# Mutating a minibinder against an Aliicoccus persicus nuclease-related protein

The starting design was a helical minibinder of 63 residues with no reliably predicted position on its target, a nuclease-related domain-containing protein from Aliicoccus persicus (possibly a single domain of it). All structures and outcomes here were computed, with nothing measured at the bench.

Target sequence: MIREQREKLQIYEFLYNRLPFSDEEQKELEVLREQEELEAQFEQQLTQIKLDNIEVMWHCSFDDQHSEDIVNVMLATDYCYYLFVLKDLKGTHSINAFNILVNGNNDPVINLHQSKEIYEHFRRTLIDEGKYQRPIILKYVVMNPRFEIRGKGSEVLLRYDDLPYYLKAIESAAKIRKKYRRPL

Starting binder: MNEFEKFEEFLKGKSLEELEEILEEDSLKVIEEGGFKSSLSRELFQALIDYVYKKLEKEEAKQ

This is the structural model for those sequences.
Amino acid sequence: MIREQREKLQIYEFLYNRLPFSDEEQKELEVLREQEELEAQFEQQLTQIKLDNIEVMWHCSFDDQHSEDIVNVMLATDYCYYLFVLKDLKGTHSINAFNILVNGNNDPVINLHQSKEIYEHFRRTLIDEGKYQRPIILKYVVMNPRFEIRGKGSEVLLRYDDLPYYLKAIESAAKIRKKYRRPL
Amino acid sequence: MNEFEKFEEFLKGKSLEELEEILEEDSLKVIEEGGFKSSLSRELFQALIDYVYKKLEKEEAKQ
């Protein structure tokens, strides 16, 4: 599927030069611009794999009145849904006892436990739409090569240097499973 | 013999079906673990993919 910019970003970019923006609107525009840049970088990575057995869906909708995390892109194979939440983080981070990713100043950055809420909202959305259930895998992808984790990592975090190979693992698994029709 | 040469000989000693099983298993492990433990692990995975894809392309060209 061809990726398009979010409509809100397109409207804001048109209005930005023509209307005064409040501080809140300016912050929102900066977030939208950051998200657009991360998605463009991820899309560039997708050009490095064959999508014959992979469906790509951008800006996945789900019923989420309280989540601050956005599923930027989904890759769907016959056997699995892969959900990616893109982040631009740099410098040394660690995971504290509450499963929260913190930066060097001990500021919270990602509540990794909340990945379960995103997973359940997405799963419920698929069920409500009458779609077949498949395993769902969610990853927070850090799209910055200068990101480091001190100590133990997390299975829900995907580092920049690992992303190209992770995508190739998805490609190869989808290709081989389709050829032999092996279940998960 | 160095480690890369041992790796290459391992691959050469496998049938295409065996290589595909190895690649599937390793791919699913990467997916489950969410990454690699080292840059060497990534390089070996890429080498495995390259070898298997090259053999698959040759078999498809033969029809």

## Trial 1: p.Glu24Gln and p.Val30Met

With p.Glu24Gln and p.Val30Met, the design was predicted to bind worse than the start. These helix 2 mutations removed a charge and lengthened a hydrophobic side chain, but neither design docked convincingly, so contacts offered no explanation.

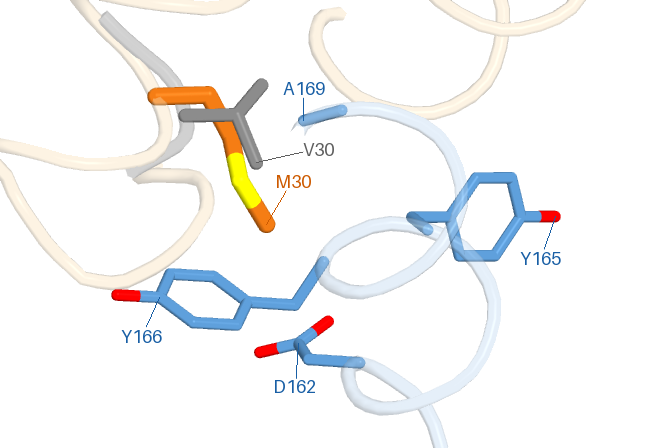
p.Val30Met near target Asp162, Tyr165, Tyr166 and Ala169, with the old side chain gray, the new one orange and target residues blue. These views use one predicted model apiece and draw its polar contacts as dashes; the text follows the consensus of the predictions, so the two can differ.

## Trial 2: p.Glu20Ile and p.Glu24Ile

Predicted binding was also worse than the start's with p.Glu20Ile and p.Glu24Ile. Two acids a turn apart on helix 2 became hydrophobic, and the placement stayed uncertain.

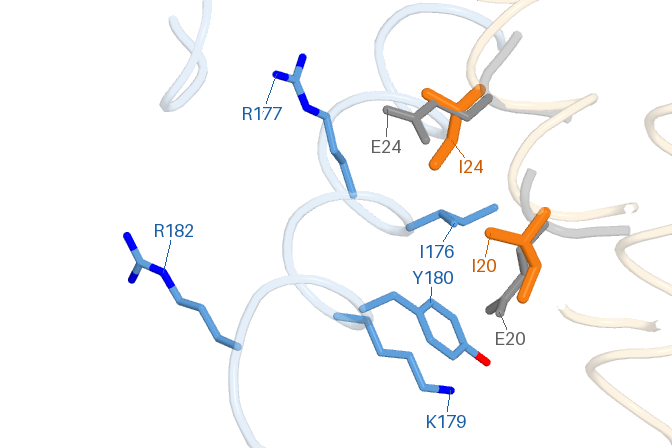
p.Glu20Ile and p.Glu24Ile with target Ile176, Arg177, Lys179, Tyr180 and Arg182.

## Trial 3: p.Leu23Ser and p.Val30Ala

The pair p.Leu23Ser and p.Val30Ala was predicted to bind worse. Both trimmed hydrophobic bulk from helix 2, without a dependable interface emerging.

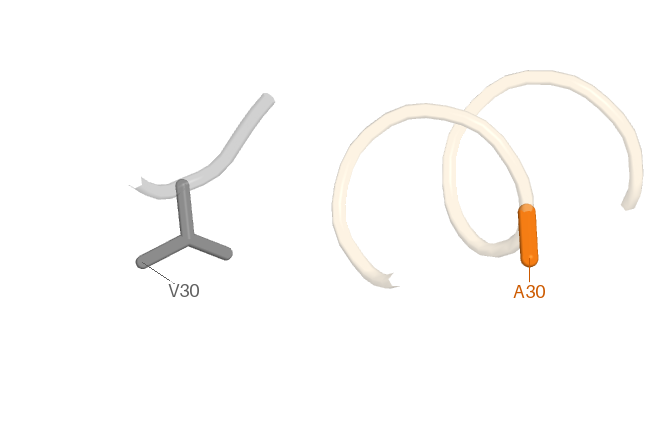
p.Val30Ala, with the old binder overlaid on the new pose and no target residue near enough to draw.

## Trial 4: p.Phe36Asn and p.Tyr53Gln

Combining p.Phe36Asn and p.Tyr53Gln made predicted binding worse. Polar amides replaced aromatic rings in helix 3 and the loop preceding it, and there were still no trustworthy contacts to interpret.

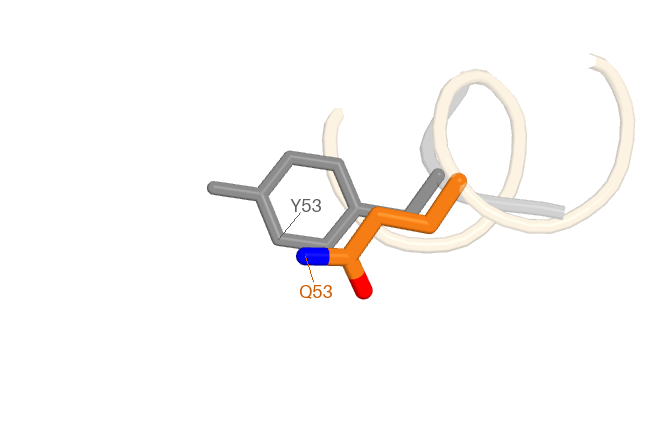
p.Tyr53Gln, with the old binder overlaid on the new pose and no target residue within drawing range.

## Trial 5: p.Glu20Ala and p.Ser27Phe

A variant carrying p.Glu20Ala and p.Ser27Phe was predicted to bind worse. Removing an acid and adding a large ring on helix 2 left the docking unresolved, and the start remained the running best.

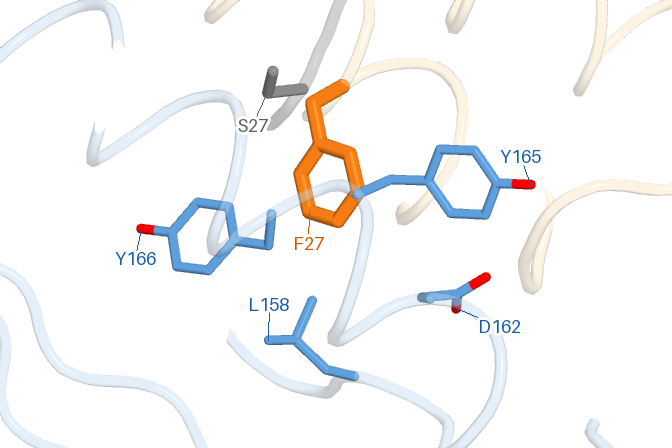
p.Ser27Phe with target Leu158, Asp162, Tyr165 and Tyr166, the old binder overlaid on the new pose.

## Trial 6: p.Glu21Met and p.Phe36Pro

With p.Glu21Met and p.Phe36Pro, the design was predicted to bind better and became the running best. A well-defined pose appeared, in which Pro36 in the loop rested against target Tyr165, while Met21 on helix 2 only grazed target Arg182. Proline restricts the backbone and may have steadied the loop, though neither mutation was tested alone.

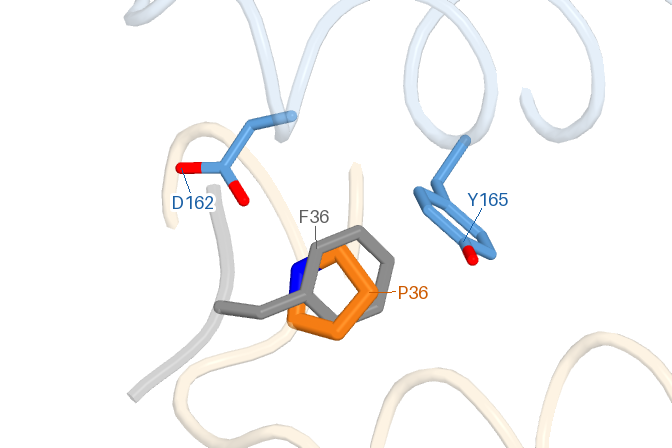
p.Phe36Pro beside target Asp162 and Tyr165.

## Trial 7: p.Leu23Ile and p.Pro36Asp

Against the new running best, p.Leu23Ile with p.Pro36Asp was predicted to bind far worse, and the pose became uncertain. Leu23 on helix 2 had lain against target Ser172 and Ile176, and Pro36 against target Tyr165. Isoleucine branches nearer the backbone and may have fitted poorly, while aspartate brought negative charge near target Asp162.

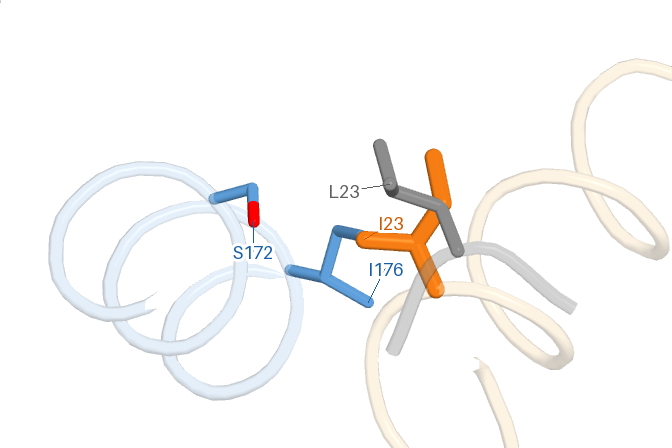
p.Leu23Ile with target Ser172 and Ile176, the variant superposed on the earlier pose.

## Trial 8: p.Glu20Phe and p.Leu28Ile

Predicted binding was far worse after p.Glu20Phe and p.Leu28Ile, with no settled placement. Glu20 had packed against target Ile176, Lys179 and Tyr180, forming a salt bridge to the lysine and a hydrogen bond to the tyrosine. Phenylalanine could make neither bond. Leu28 had merely brushed target Ala173 and Arg177, making position 20 the likelier cause.

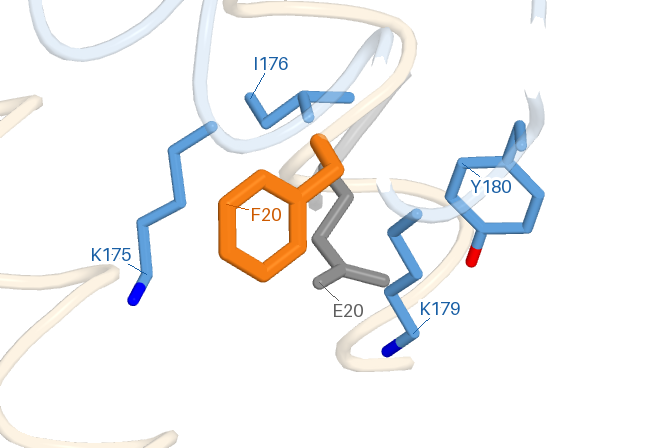
p.Glu20Phe with target Lys175, Ile176, Lys179 and Tyr180, the variant superposed on the earlier pose.

## Trial 9: p.Arg42Phe and p.Tyr53His

The helix 3 mutations p.Arg42Phe and p.Tyr53His left the design predicted to bind far worse, without a reliable pose. Arg42 had formed a salt bridge with target Asp162 and leaned on target Tyr165. Tyr53 had packed against target Glu171 and Ser172, hydrogen-bonding to the glutamate. Phenylalanine lacked the charge, and histidine perhaps lacked the reach.

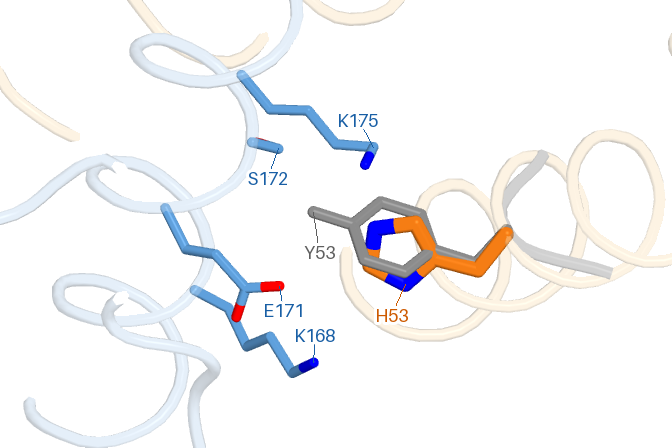
p.Tyr53His with target Lys168, Glu171, Ser172 and Lys175, the variant superposed on the earlier pose.

## Trial 10: p.Glu20Phe and p.Arg42Asn

Together, p.Glu20Phe and p.Arg42Asn were predicted to make binding far worse. Neither neutral replacement could keep its predecessor's salt bridge, to target Lys179 and Asp162 respectively. Losing charge pairs at both ends of the interface plausibly explained why the docking became uncertain.

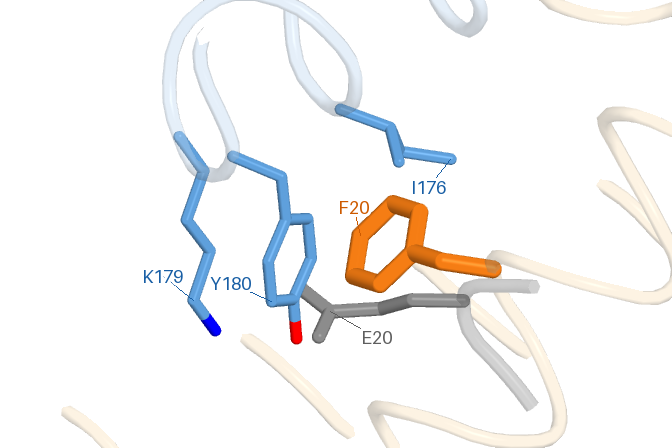
p.Glu20Phe with target Ile176, Lys179 and Tyr180, the variant superposed on the earlier pose.

## Trial 11: p.Ile31Val and p.Leu56Gln

The design with p.Ile31Val and p.Leu56Gln was predicted to bind far worse and no longer docked clearly. Ile31 on helix 2 had nestled among target Tyr82, Tyr166, Ala169 and Ile170, a hydrophobic pocket that valine, one carbon smaller, may have underfilled. Leu56 on helix 3 had made only glancing contact with target Lys175, although its replacement could also have contributed.

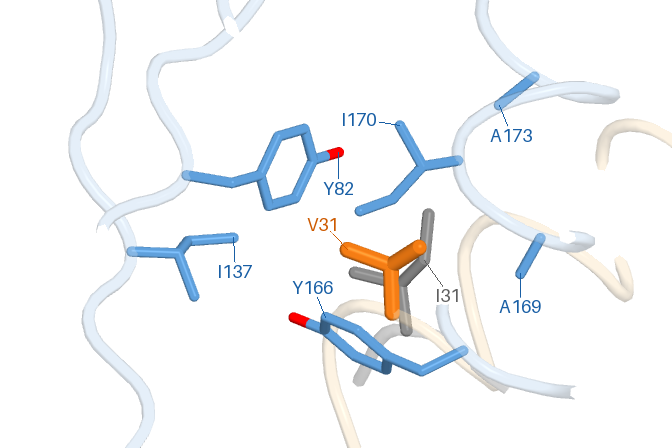
p.Ile31Val among target Tyr82, Ile137, Tyr166, Ala169, Ile170 and Ala173.

## Trial 12: p.Glu33Arg

On its own, p.Glu33Arg was predicted to bind far better, and it joined the running best. Glu33 on helix 2 had made no consistent contact, and Arg33 only skimmed target Lys139, Ser154 and Glu155. The gains appeared nearby: the backbones of binder Ile31 and Glu32 hydrogen-bonded to target Lys139, and Pro36 added packing against target Asp162. Reversing the charge may have eased repulsion from target Glu155, letting this end of the helix settle closer.

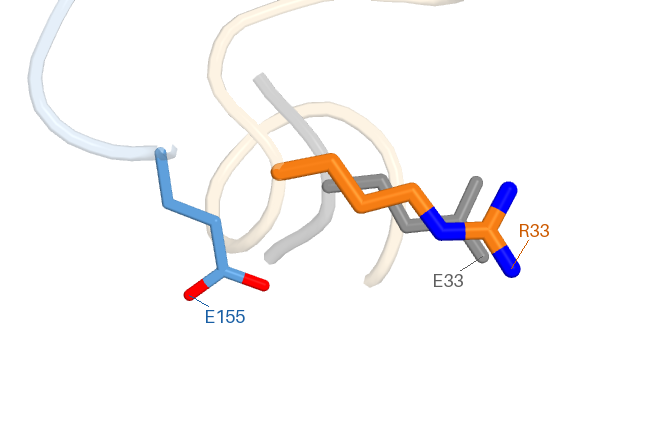
p.Glu33Arg near target Glu155.

## Trial 13: p.Glu32Asn and p.Pro36Asn

Adding p.Glu32Asn and p.Pro36Asn made predicted binding far worse and the pose unreliable. Glu32 had sat close to the like-charged target Glu155, and its bond to target Lys139 used the backbone, so its contacts did not readily explain the loss. Asparagine at position 36 may have been a poor substitute for the ring that packed against target Asp162 and Tyr165.

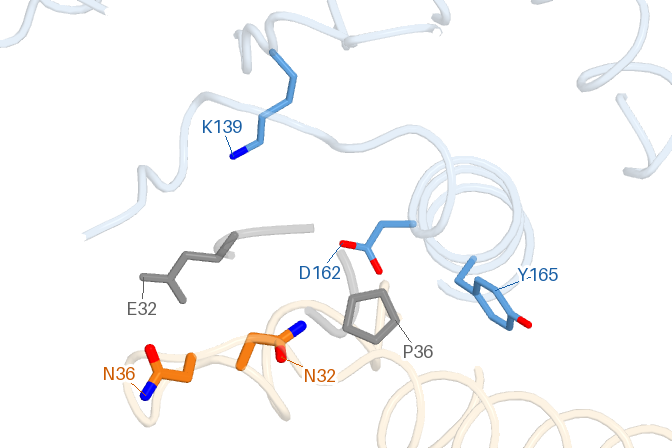
p.Pro36Asn and p.Glu32Asn with target Lys139, Asp162 and Tyr165, the variant superposed on the earlier pose.

## Trial 14: p.Glu20Ile and p.Ile31Val

With p.Glu20Ile and p.Ile31Val, the binder was predicted to bind far worse and lacked a clear placement. Isoleucine could not reproduce Glu20's bonds to target Lys179 and Tyr180, and valine again offered less bulk to the pocket by target Tyr82 and Tyr166. Either could have been responsible.

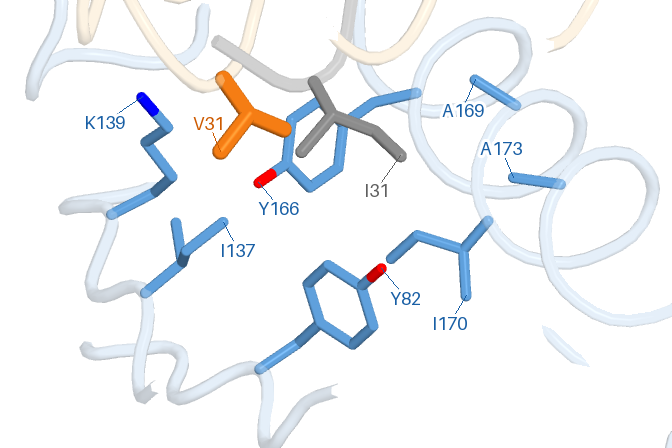
p.Ile31Val with target Tyr82, Ile137, Lys139, Tyr166, Ala169, Ile170 and Ala173, the variant superposed on the earlier pose.

## Trial 15: p.Lys37Gly

The single mutation p.Lys37Gly was enough to make predicted binding far worse and unsettle the pose. From the loop, Lys37 had hydrogen-bonded to the backbone of target Ser154 and Leu157, while its own backbone bonded to target Asp162. Glycine removed the side chain and probably loosened the loop too.

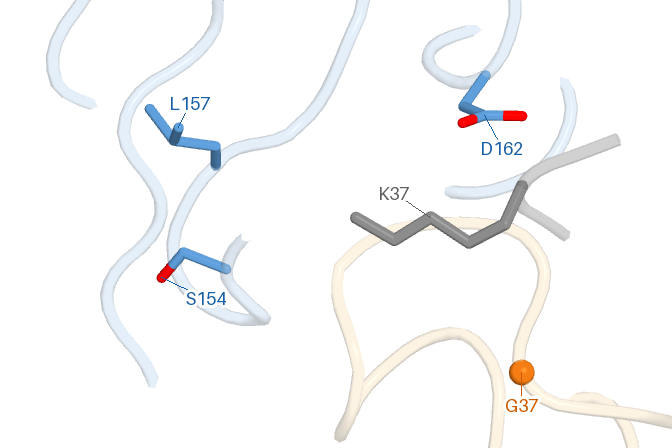
p.Lys37Gly with target Ser154, Leu157 and Asp162, the variant superposed on the earlier pose.

## Trial 16: p.Ser27Gly and p.Glu32Leu

Binding was predicted to be far worse with p.Ser27Gly and p.Glu32Leu, and the docking was again doubtful. Ser27 had fitted against target Ala169 and hydrogen-bonded to target Ser172. Glycine lacked its hydroxyl and may have weakened helix 2. Leu32 removed a like charge near target Glu155, but any benefit was not apparent.

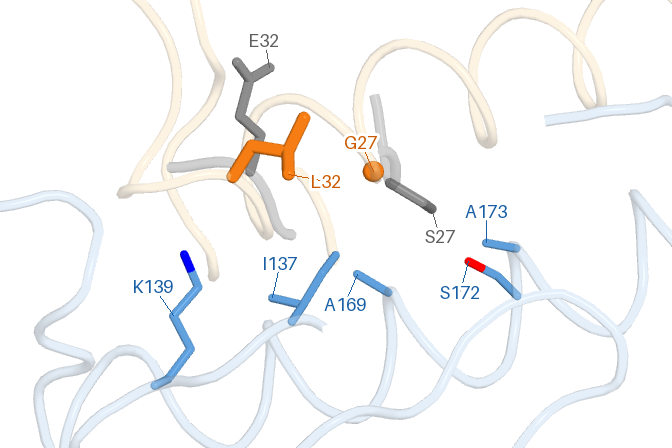
p.Ser27Gly and p.Glu32Leu with target Ile137, Lys139, Ala169, Ser172 and Ala173, the variant superposed on the earlier pose.

## Trial 17: p.Glu17Lys and p.Leu56Met

The variant with p.Glu17Lys and p.Leu56Met was predicted to bind better, and both mutations entered the running best. Lys17 on helix 2 packed against target Tyr180, as glutamate had. Where Leu56 had only grazed target Lys175, the longer, flexible Met56 lay against both it and target Ile176. Binder Glu24 switched its salt bridge from target Arg182 to Arg181, and binder Gln46 lost contact with target Tyr165. The extra methionine packing was a plausible contributor, though it was not isolated.

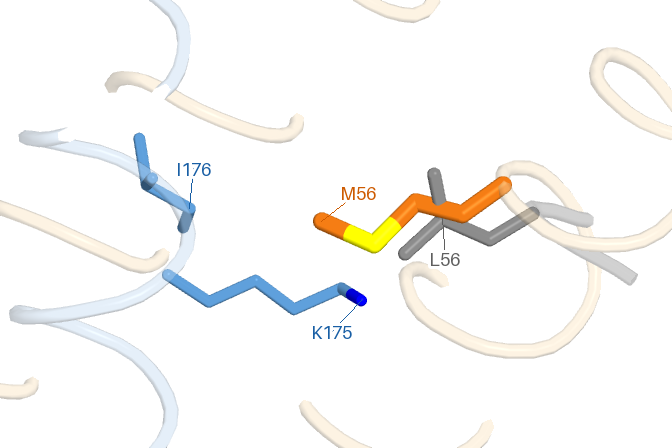
p.Leu56Met beside target Lys175 and Ile176.

## Trial 18: p.Met21Asp and p.Pro36Phe

Introducing p.Met21Asp and p.Pro36Phe gave a design predicted to bind worse, and neither was kept. Asp21 traded methionine's packing on target Tyr180 for a salt bridge with target Arg182. Binder Glu24 moved from target Arg181 back to Arg182, which also lay near the like-charged binder Lys17. Phe36 kept the packing on target Asp162 and Tyr165 and added a backbone hydrogen bond to the aspartate, so proline was not essential to the pose here. Binder Glu32 lost its backbone bond to target Lys139, along with its unfavorable closeness to Glu155. The new polar contacts apparently did not offset the losses.

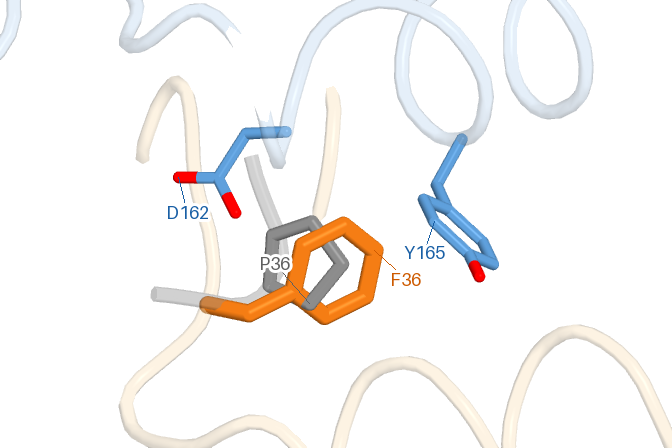
p.Pro36Phe beside target Asp162 and Tyr165.

## The final design

The best design came from trial 17 and carried p.Glu17Lys, p.Glu21Met, p.Glu33Arg, p.Phe36Pro and p.Leu56Met. It was predicted to bind far better than the start, with a confidently modelled interface.

Final binder: MNEFEKFEEFLKGKSLKELEMILEEDSLKVIERGGPKSSLSRELFQALIDYVYKKMEKEEAKQ

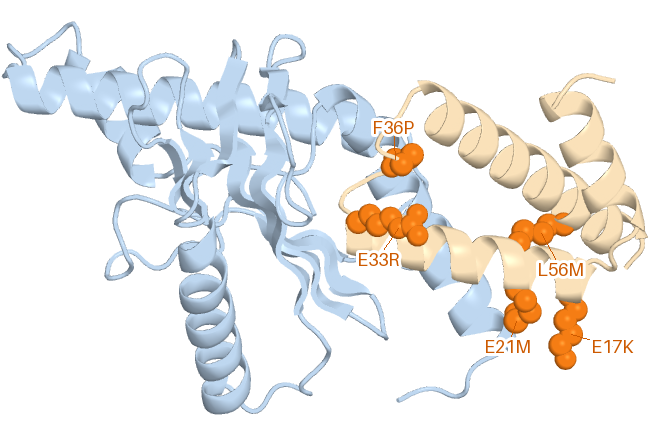
The final complex, with the target pale blue, the binder pale orange and side chains differing from the start as orange spheres.

## What the target wanted

The predictions favored binder helices 2 and 3 lying along the target's helical stretch from Asp161 to Tyr180. At the center, binder Ile31 filled the pocket by target Tyr82 and Tyr166, supported by hydrophobic Leu23, Val30, Phe45 and Ile49. Small, polar Ser27 bonded to target Ser172, and the long Tyr53 reached target Glu171.

Charge mattered at both ends. The favored binder presented acids at positions 20 and 24 to target Lys179, Arg177 and Arg181, and arginine at 42 to target Asp162. Around the loop, it had arginine rather than glutamate at 33, lysine at 37 and a ring at 36, best as proline. Methionines at 21 and 56 added packing along the edge.

The predictions argued against neutralizing the salt-bridging residues, shrinking Ile31, placing glycine at 27 or 37, or putting small polar residues at 36. Only the preferences at 33 and 37 rested on single mutations; the rest were inferred from paired changes and modelled contacts.